Substitutions in a minibinder against an ArpU family regulator

The target was an ArpU family transcriptional regulator from Weissella ceti.

Target sequence: MALLPELDKRKTIDNVRYLFEKELPRLENMARVSLGSPTISNMPSSRPDGNGNDQKFTDAIWAKNIITNIKAACEYMPEPYRTMLKLRYFDKLTWQAIEERMYISERVGQKRIEQAFMYFAESFYETDDLRVNK

Starting binder: EDRHLERYRQLFAMKRRIMRAQGRDASDEVRSMAAEADALLRQVDDMSEEALVAKFRELAERLARYIEERARD

Every structure and binding outcome here came from prediction, and none was measured.

The first trial put valine in place of Leu41, which lay on the binder's second helix against the target's Tyr76. In this binder, the substitution was predicted to leave binding about the same. Valine still reached Tyr76, so a shorter hydrophobic side chain apparently sufficed. The starting design remained the parent sequence, the best so far.

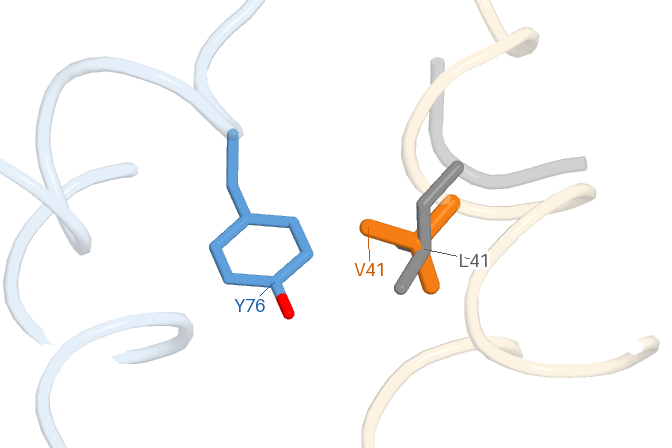
Valine in place of Leu41 beside Tyr76, with the old side chain gray, the new one orange and target residues blue. Throughout, dashed lines are the polar contacts of just the one model drawn; the discussion ignores those that don't recur across predictions.

Trial 2 put isoleucine in place of Asp38, a second-helix residue hydrogen-bonded to the target's Tyr76. Put simply, it made the modelled binder stick far more tightly. Isoleucine packed against the ring, which probably suited a greasy neighbor better than a charge that is costly to strip of water. Elsewhere, binder Tyr8 gained a hydrogen bond to target Ser123 and binder Arg42 a salt bridge to target Glu75, while binder Arg16 lost its bridge to target Glu122. This became the parent sequence.

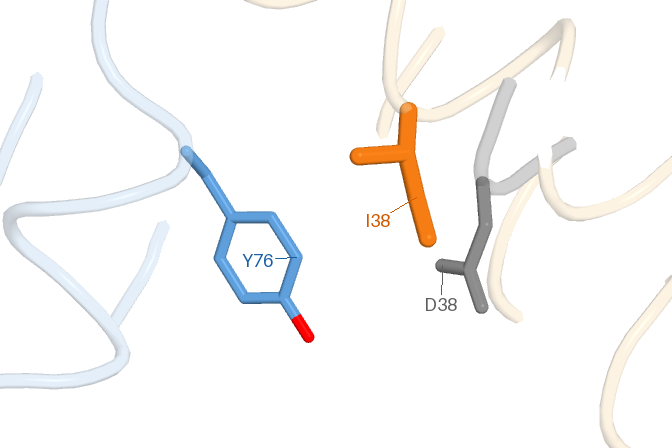
Isoleucine in place of Asp38, beside target Tyr76.

Trial 3 combined tryptophan in place of Asp2, isoleucine in place of Gln10 and methionine in place of Val44. Asp2, in the binder's opening loop, had a salt bridge to the target's Lys9; Gln10 grazed target Met1 and Leu4, and Val44 grazed target Tyr119. The predicted outcome was a loss of binding. On the target, tryptophan met Lys9, Gln115 and Met118, isoleucine met Met1, and methionine met Pro78. The added packing may not have repaid the lost salt bridge, but no substitution could be blamed individually, and none was kept.

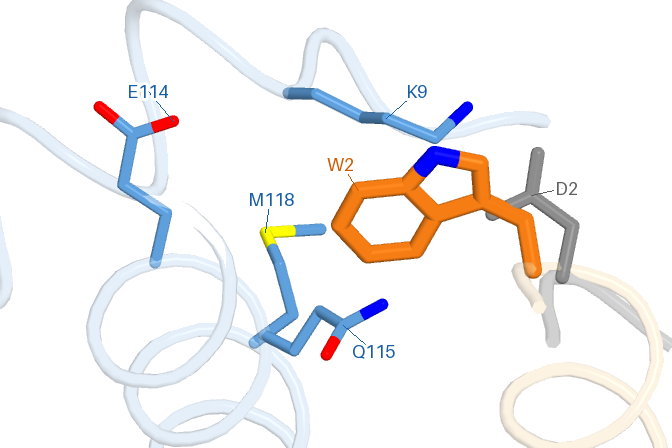
Tryptophan in place of Asp2, with target Lys9, Glu114, Gln115 and Met118.

Trial 4 put leucine in place of Glu1 and lysine in place of both Arg9 and Arg42. Glu1 had a backbone hydrogen bond to the target's Gln115. Arg9, on the first helix, touched target Leu4 and Leu7, hydrogen-bonded to the Pro5 backbone and paired with Glu122; Arg42, on the second, bonded to target Glu75. With these substitutions, the binder was predicted to grip far worse. No reliable complex emerged, so contacts offered no explanation, though preserving the positive charges had evidently not been enough. The parent sequence stood.

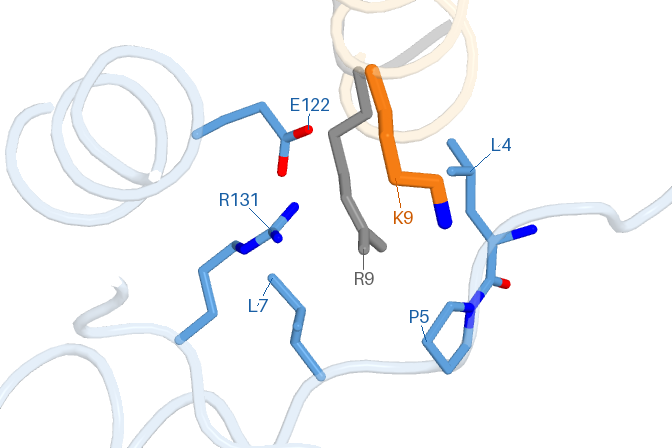
Lysine in place of Arg9, laid onto the parent's pose, with target Leu4, Pro5, Leu7, Glu122 and Arg131.

Trial 5 brought phenylalanine in place of Leu5, isoleucine in place of Val30 and glutamate in place of Arg57. Leu5, on the first helix, rested on the target's Met118 and Tyr119; the others had no lasting contact. On this prediction, the set made binding stronger. Phenylalanine kept those partners and added target Leu7 and Glu122, while positions 30 and 57 stayed out of contact. A broader ring filling a largely hydrophobic patch was a plausible cause, though it was not tested alone. All three entered the parent sequence.

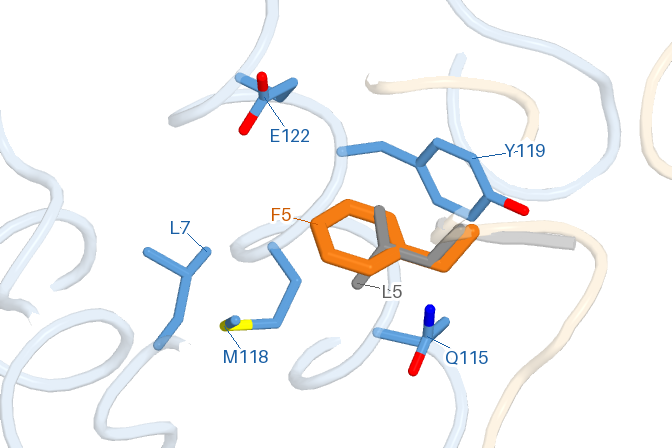
Phenylalanine in place of Leu5, with target Leu7, Gln115, Met118, Tyr119 and Glu122.

Trial 6 altered the first helix, with histidine in place of Tyr8, lysine in place of Gln10 and methionine in place of Phe12. Tyr8 lay against the target's Met77, Pro78, Tyr119 and Glu122 and hydrogen-bonded to Ser123. Phe12 touched target Tyr76, Ser123 and Tyr125, and Gln10 only brushed the target. In this binder, the combination sharply reduced predicted binding and was dropped. Histidine kept the hydrogen bond but lost Met77 and Pro78, methionine lost Tyr125, and lysine stayed peripheral. Giving up large rings together probably left the interface poorly filled.

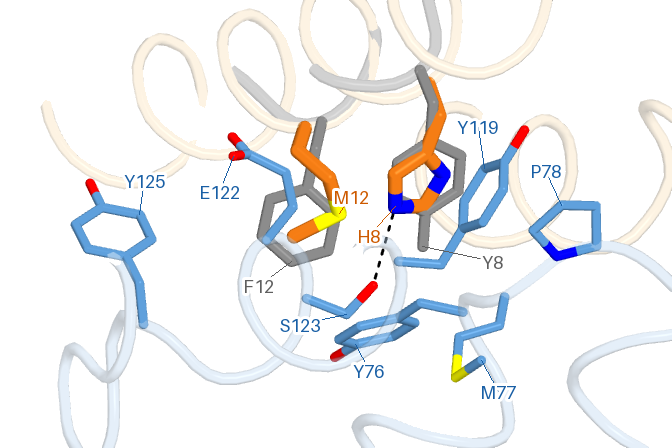
Histidine in place of Tyr8 and methionine in place of Phe12, with target Tyr76, Met77, Pro78, Tyr119, Glu122, Ser123 and Tyr125.

Trial 7 put histidine in place of both Phe5 and Phe12, and isoleucine in place of Arg16. The phenylalanines covered the target's patches around Tyr119 and Tyr76, and Arg16, farther along the same helix, lay against target Tyr125 and Glu126. Put simply, the variant was expected to stick far less tightly. It had no dependable docked structure and was set aside. Smaller, more polar rings may have suited those patches badly, but their effect could not be separated from the loss of arginine.

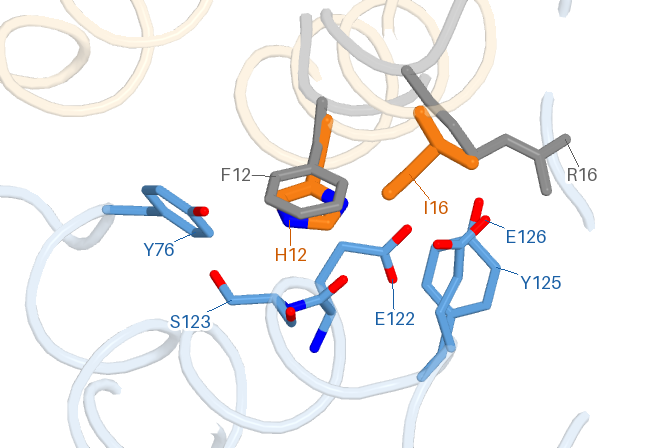
Histidine in place of Phe12 and isoleucine in place of Arg16, with target Tyr76, Glu122, Ser123, Tyr125 and Glu126.

Trial 8 tested methionine in place of Phe12 alone, removing the ring that touched the target's Tyr76, Ser123 and Tyr125. The computed outcome was a loss of binding. Methionine lay against target Glu122 and Ser123 but reached neither tyrosine, suggesting that a flexible chain could not stand in for a broad, flat ring. Phe12 stayed.

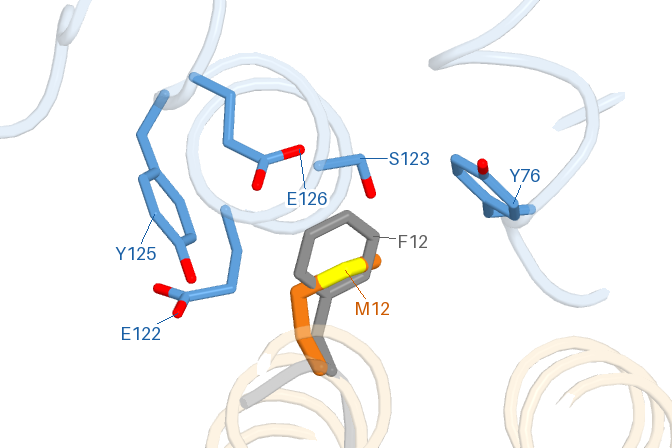
Methionine in place of Phe12, with target Tyr76, Glu122, Ser123, Tyr125 and Glu126.

Trial 9 isolated lysine in place of Arg9, whose partners on the target were Leu4, Pro5, Leu7 and Glu122. With this substitution, the modelled binder gripped far worse. Lysine merely touched Glu122, without the salt bridge, the backbone hydrogen bond or the leucine contacts. Arginine's flat guanidinium group can donate hydrogen bonds in several directions, which probably let it span this site. This substitution could by itself have accounted for trial 4, and it was not kept.

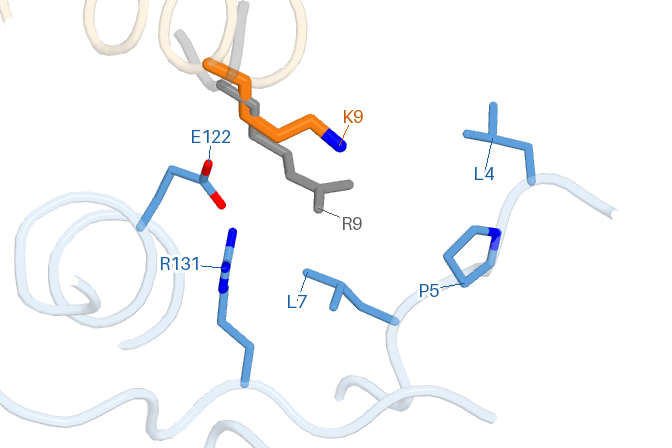
Lysine in place of Arg9, with target Leu4, Pro5, Leu7, Glu122 and Arg131.

Trial 10 isolated lysine in place of Arg42, which had a salt bridge to the target's Glu75 and a hydrogen bond to its backbone, but sat near the like charge of target Arg82. On this prediction, binding was hardly different. Lysine gave up those bonds and settled against target Tyr76. Either the bonds contributed little overall or the new packing compensated. The parent sequence kept arginine.

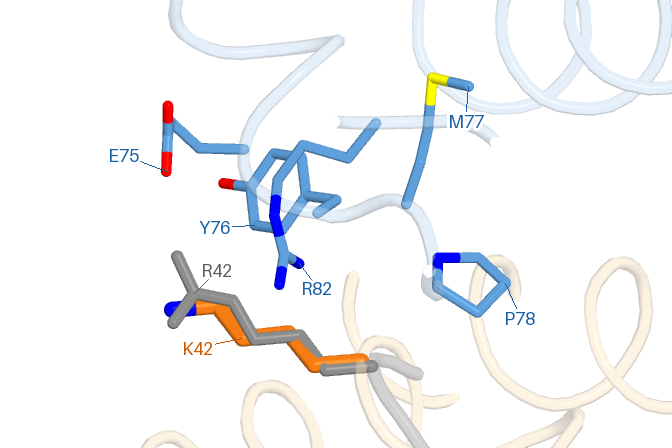
Lysine in place of Arg42, with target Glu75, Tyr76, Met77, Pro78 and Arg82.

Trial 11 put proline in place of Tyr8, the ring lodged among the target's Met77, Pro78, Tyr119 and Glu122 and bonded to Ser123. In this binder, proline greatly reduced predicted binding and was discarded. No trustworthy arrangement of the complex was found. Proline removed both ring and hydroxyl and, lacking a backbone amide hydrogen, may also have distorted the first helix.

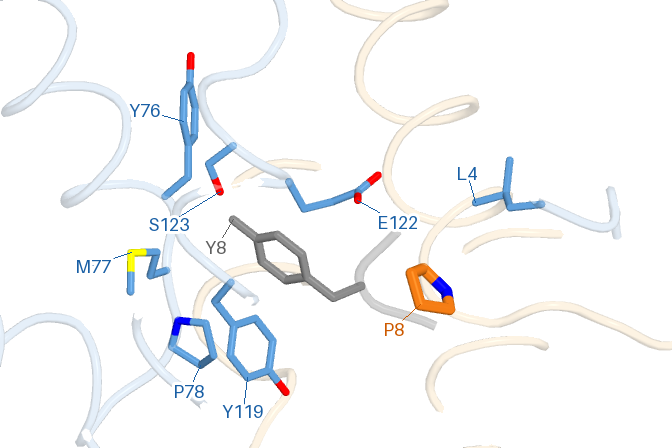
Proline in place of Tyr8, laid onto the parent's pose, with target Leu4, Tyr76, Met77, Pro78, Tyr119, Glu122 and Ser123.

Trial 12 put glycine in place of Arg7, a first-helix residue with no consistent target contact. Put simply, the binder was predicted to stick much as before. Glycine made no lasting contact either, and although it tends to loosen helices, it seemed tolerated here. The parent sequence was unchanged.

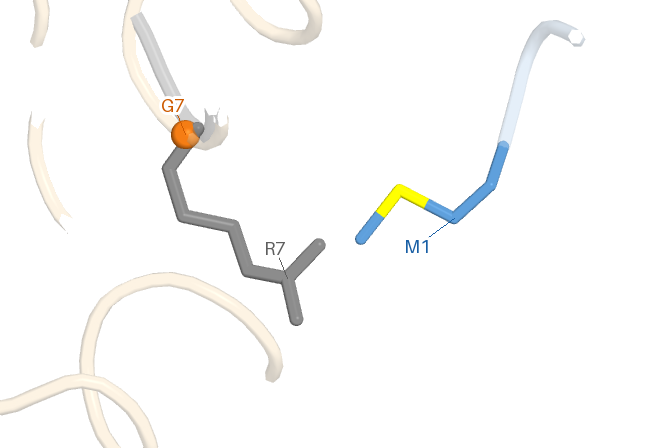
Glycine in place of Arg7, with target Met1.

Trial 13 put lysine in place of Phe5, which nestled against the target's Leu7, Met118, Tyr119 and Glu122. The predicted outcome was a large loss of binding, with no convincing bound structure. Since both leucine and phenylalanine had been accommodated here, the likely trouble was a charge pushed into a mostly hydrophobic patch. Phe5 stayed.

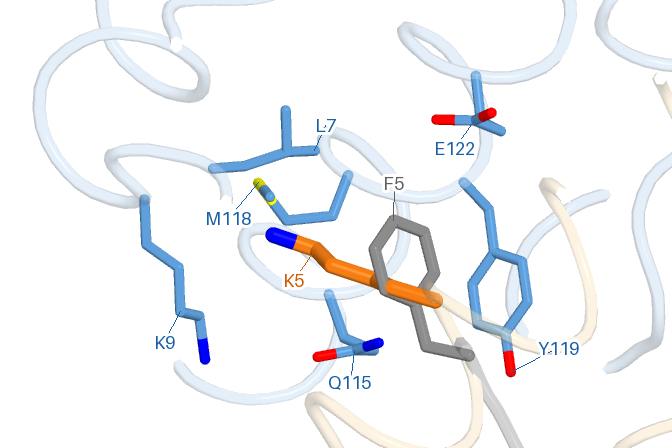
Lysine in place of Phe5, laid onto the parent's pose, with target Leu7, Lys9, Gln115, Met118, Tyr119 and Glu122.

Trial 14 put leucine in place of Phe12, the binder's link between target Tyr76, Ser123 and Tyr125. With leucine, the computed grip was far worse. Like methionine alone, it touched target Glu122 and Ser123 and missed both tyrosines. Binder Tyr8 also lost its bond to Ser123, although binder Arg16 gained hydrogen bonds to Tyr125 and the Glu122 backbone. Hydrophobicity without the ring's reach appeared insufficient, and leucine was dropped.

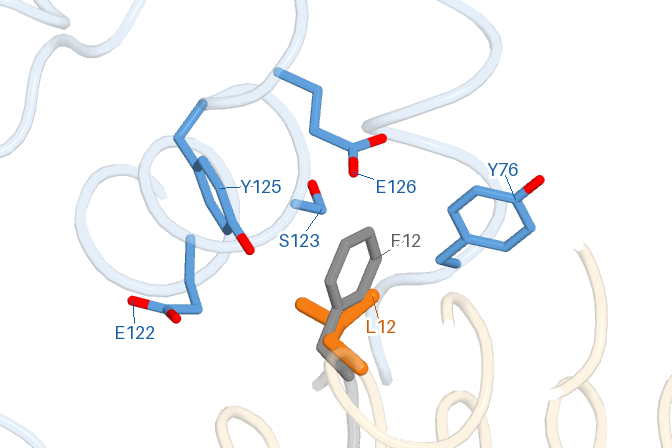
Leucine in place of Phe12, with target Tyr76, Glu122, Ser123, Tyr125 and Glu126.

Trial 15 put glutamine in place of Phe12, offering a polar group where the ring met the target's tyrosines and Ser123. On this prediction, binding was weaker. Glutamine hydrogen-bonded to Ser123 but missed both tyrosines, while binder Tyr8 switched its bonding from Ser123 to the target's backbone. The missing ring again seemed responsible, though the contacts did not clearly explain why leucine had fared worse still. Phe12 remained.

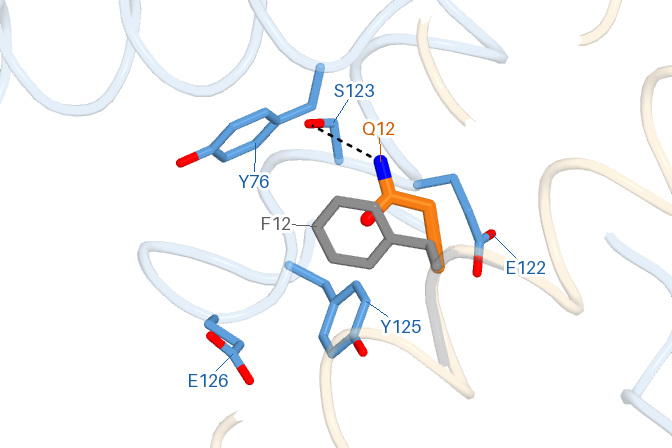
Glutamine in place of Phe12, with target Tyr76, Glu122, Ser123, Tyr125 and Glu126.

Trial 16 combined glycine in place of Arg9, leucine in place of Arg42 and isoleucine in place of Phe56. The arginines bridged to the target's Glu122 and Glu75 respectively, and Phe56, on the third helix, touched target Met1. In this binder, the set severely reduced predicted binding and was not retained. No credible complex formed in the model. Given trial 9, losing Arg9 was the leading suspect, but the others may have contributed.

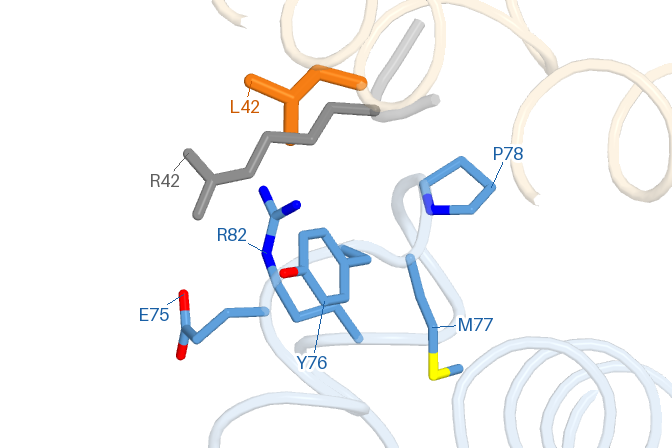
Leucine in place of Arg42, laid onto the parent's pose, with target Glu75, Tyr76, Met77, Pro78 and Arg82.

Trial 17 put alanine in place of both Arg7 and Arg42, and asparagine in place of Arg16. Arg7 had no stable partner, Arg16 lay against target Tyr125 and Glu126, and Arg42 bonded to target Glu75. Put simply, the variant was predicted to stick far less tightly. Asparagine hydrogen-bonded to Tyr125 but lost Glu126, and Ala42 only skimmed the target. Binder Lys15 lost its hydrogen bond to target Tyr76, and binder Leu41 its packing there. Removing long, positive side chains beside target glutamates plausibly hurt, though no single cause was isolated. The parent sequence stood.

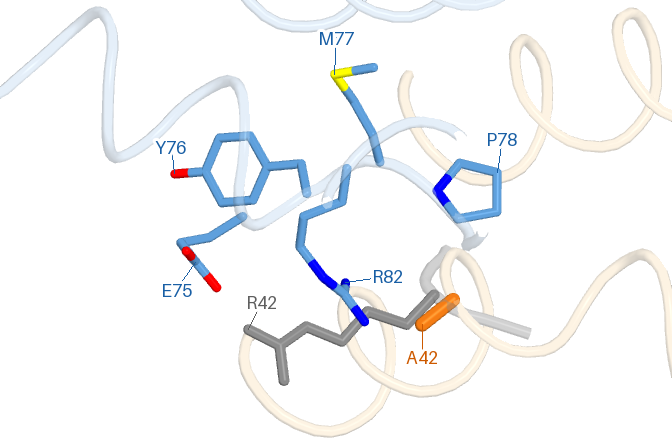
Alanine in place of Arg42, with target Glu75, Tyr76, Met77, Pro78 and Arg82.

Trial 18 put lysine in place of Asp45, which from the second helix made only glancing contact with the target's Pro78, Glu79, Tyr81 and Tyr119. The predicted outcome was a gain in binding. Lysine lay along Pro78 and Tyr81 and hydrogen-bonded to Tyr81, and binder Phe5 gained a backbone hydrogen bond to Tyr119. The longer chain probably helped, as perhaps did removing a negative charge near Glu79. This became the parent sequence.

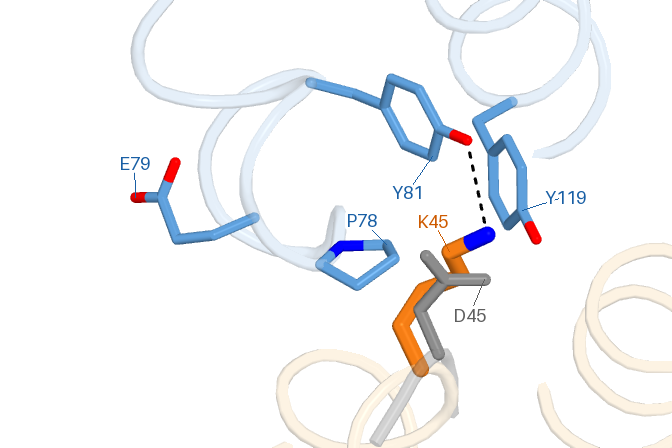
Lysine in place of Asp45, with target Pro78, Glu79, Tyr81 and Tyr119.

Trial 19 put lysine in place of Gln10, which just brushed the target's Leu4. With this substitution, the modelled binder gripped about the same. Lysine was equally peripheral, suggesting that it had mattered little in trial 6. It was not carried forward.

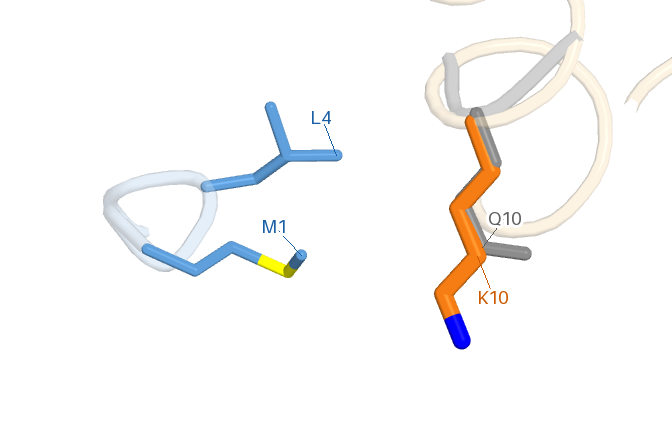
Lysine in place of Gln10, with target Met1 and Leu4.

The best design was therefore the one from trial 18, carrying Phe5, Ile30, Ile38, Lys45 and Glu57. Its interface was confidently modelled, and it was predicted to bind far better than the starting design.

Final binder: EDRHFERYRQLFAMKRRIMRAQGRDASDEIRSMAAEAIALLRQVKDMSEEALVAKFEELAERLARYIEERARD

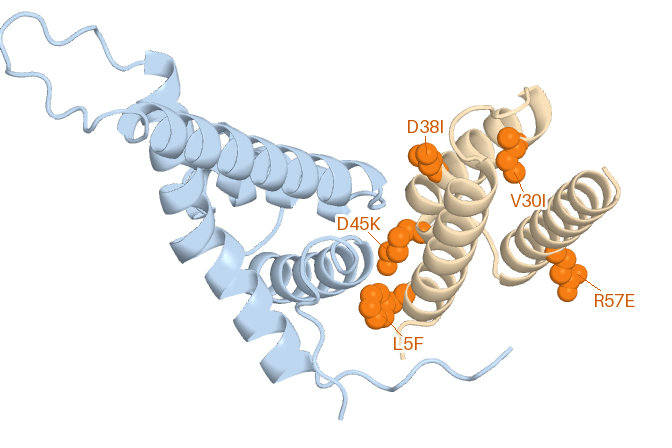
The final complex, with the target pale blue, the binder pale orange and side chains that differ from the start as orange spheres.

The predictions favored a binder whose first helix presented large rings: phenylalanine at position 5 against the target's Met118 and Tyr119, tyrosine at 8 between Pro78 and Ser123, and phenylalanine at 12 spanning Tyr76 and Tyr125. Position 9 needed arginine, apparently to link the target's Pro5 backbone with Glu122. Binder Lys15 and Arg16 supported this face, though neither was tested alone.

On the second helix, the predictions favored hydrophobic side chains at 38 and 41 against target Tyr76, and lysine at 45 reaching target Pro78 and Tyr81. Position 42 accepted arginine or lysine, and positions 7 and 10 tolerated the single substitutions tried. The choices to avoid were a positive charge at 5, proline at 8, lysine at 9, a side chain without the ring at 12, and aspartate at 38 or 45.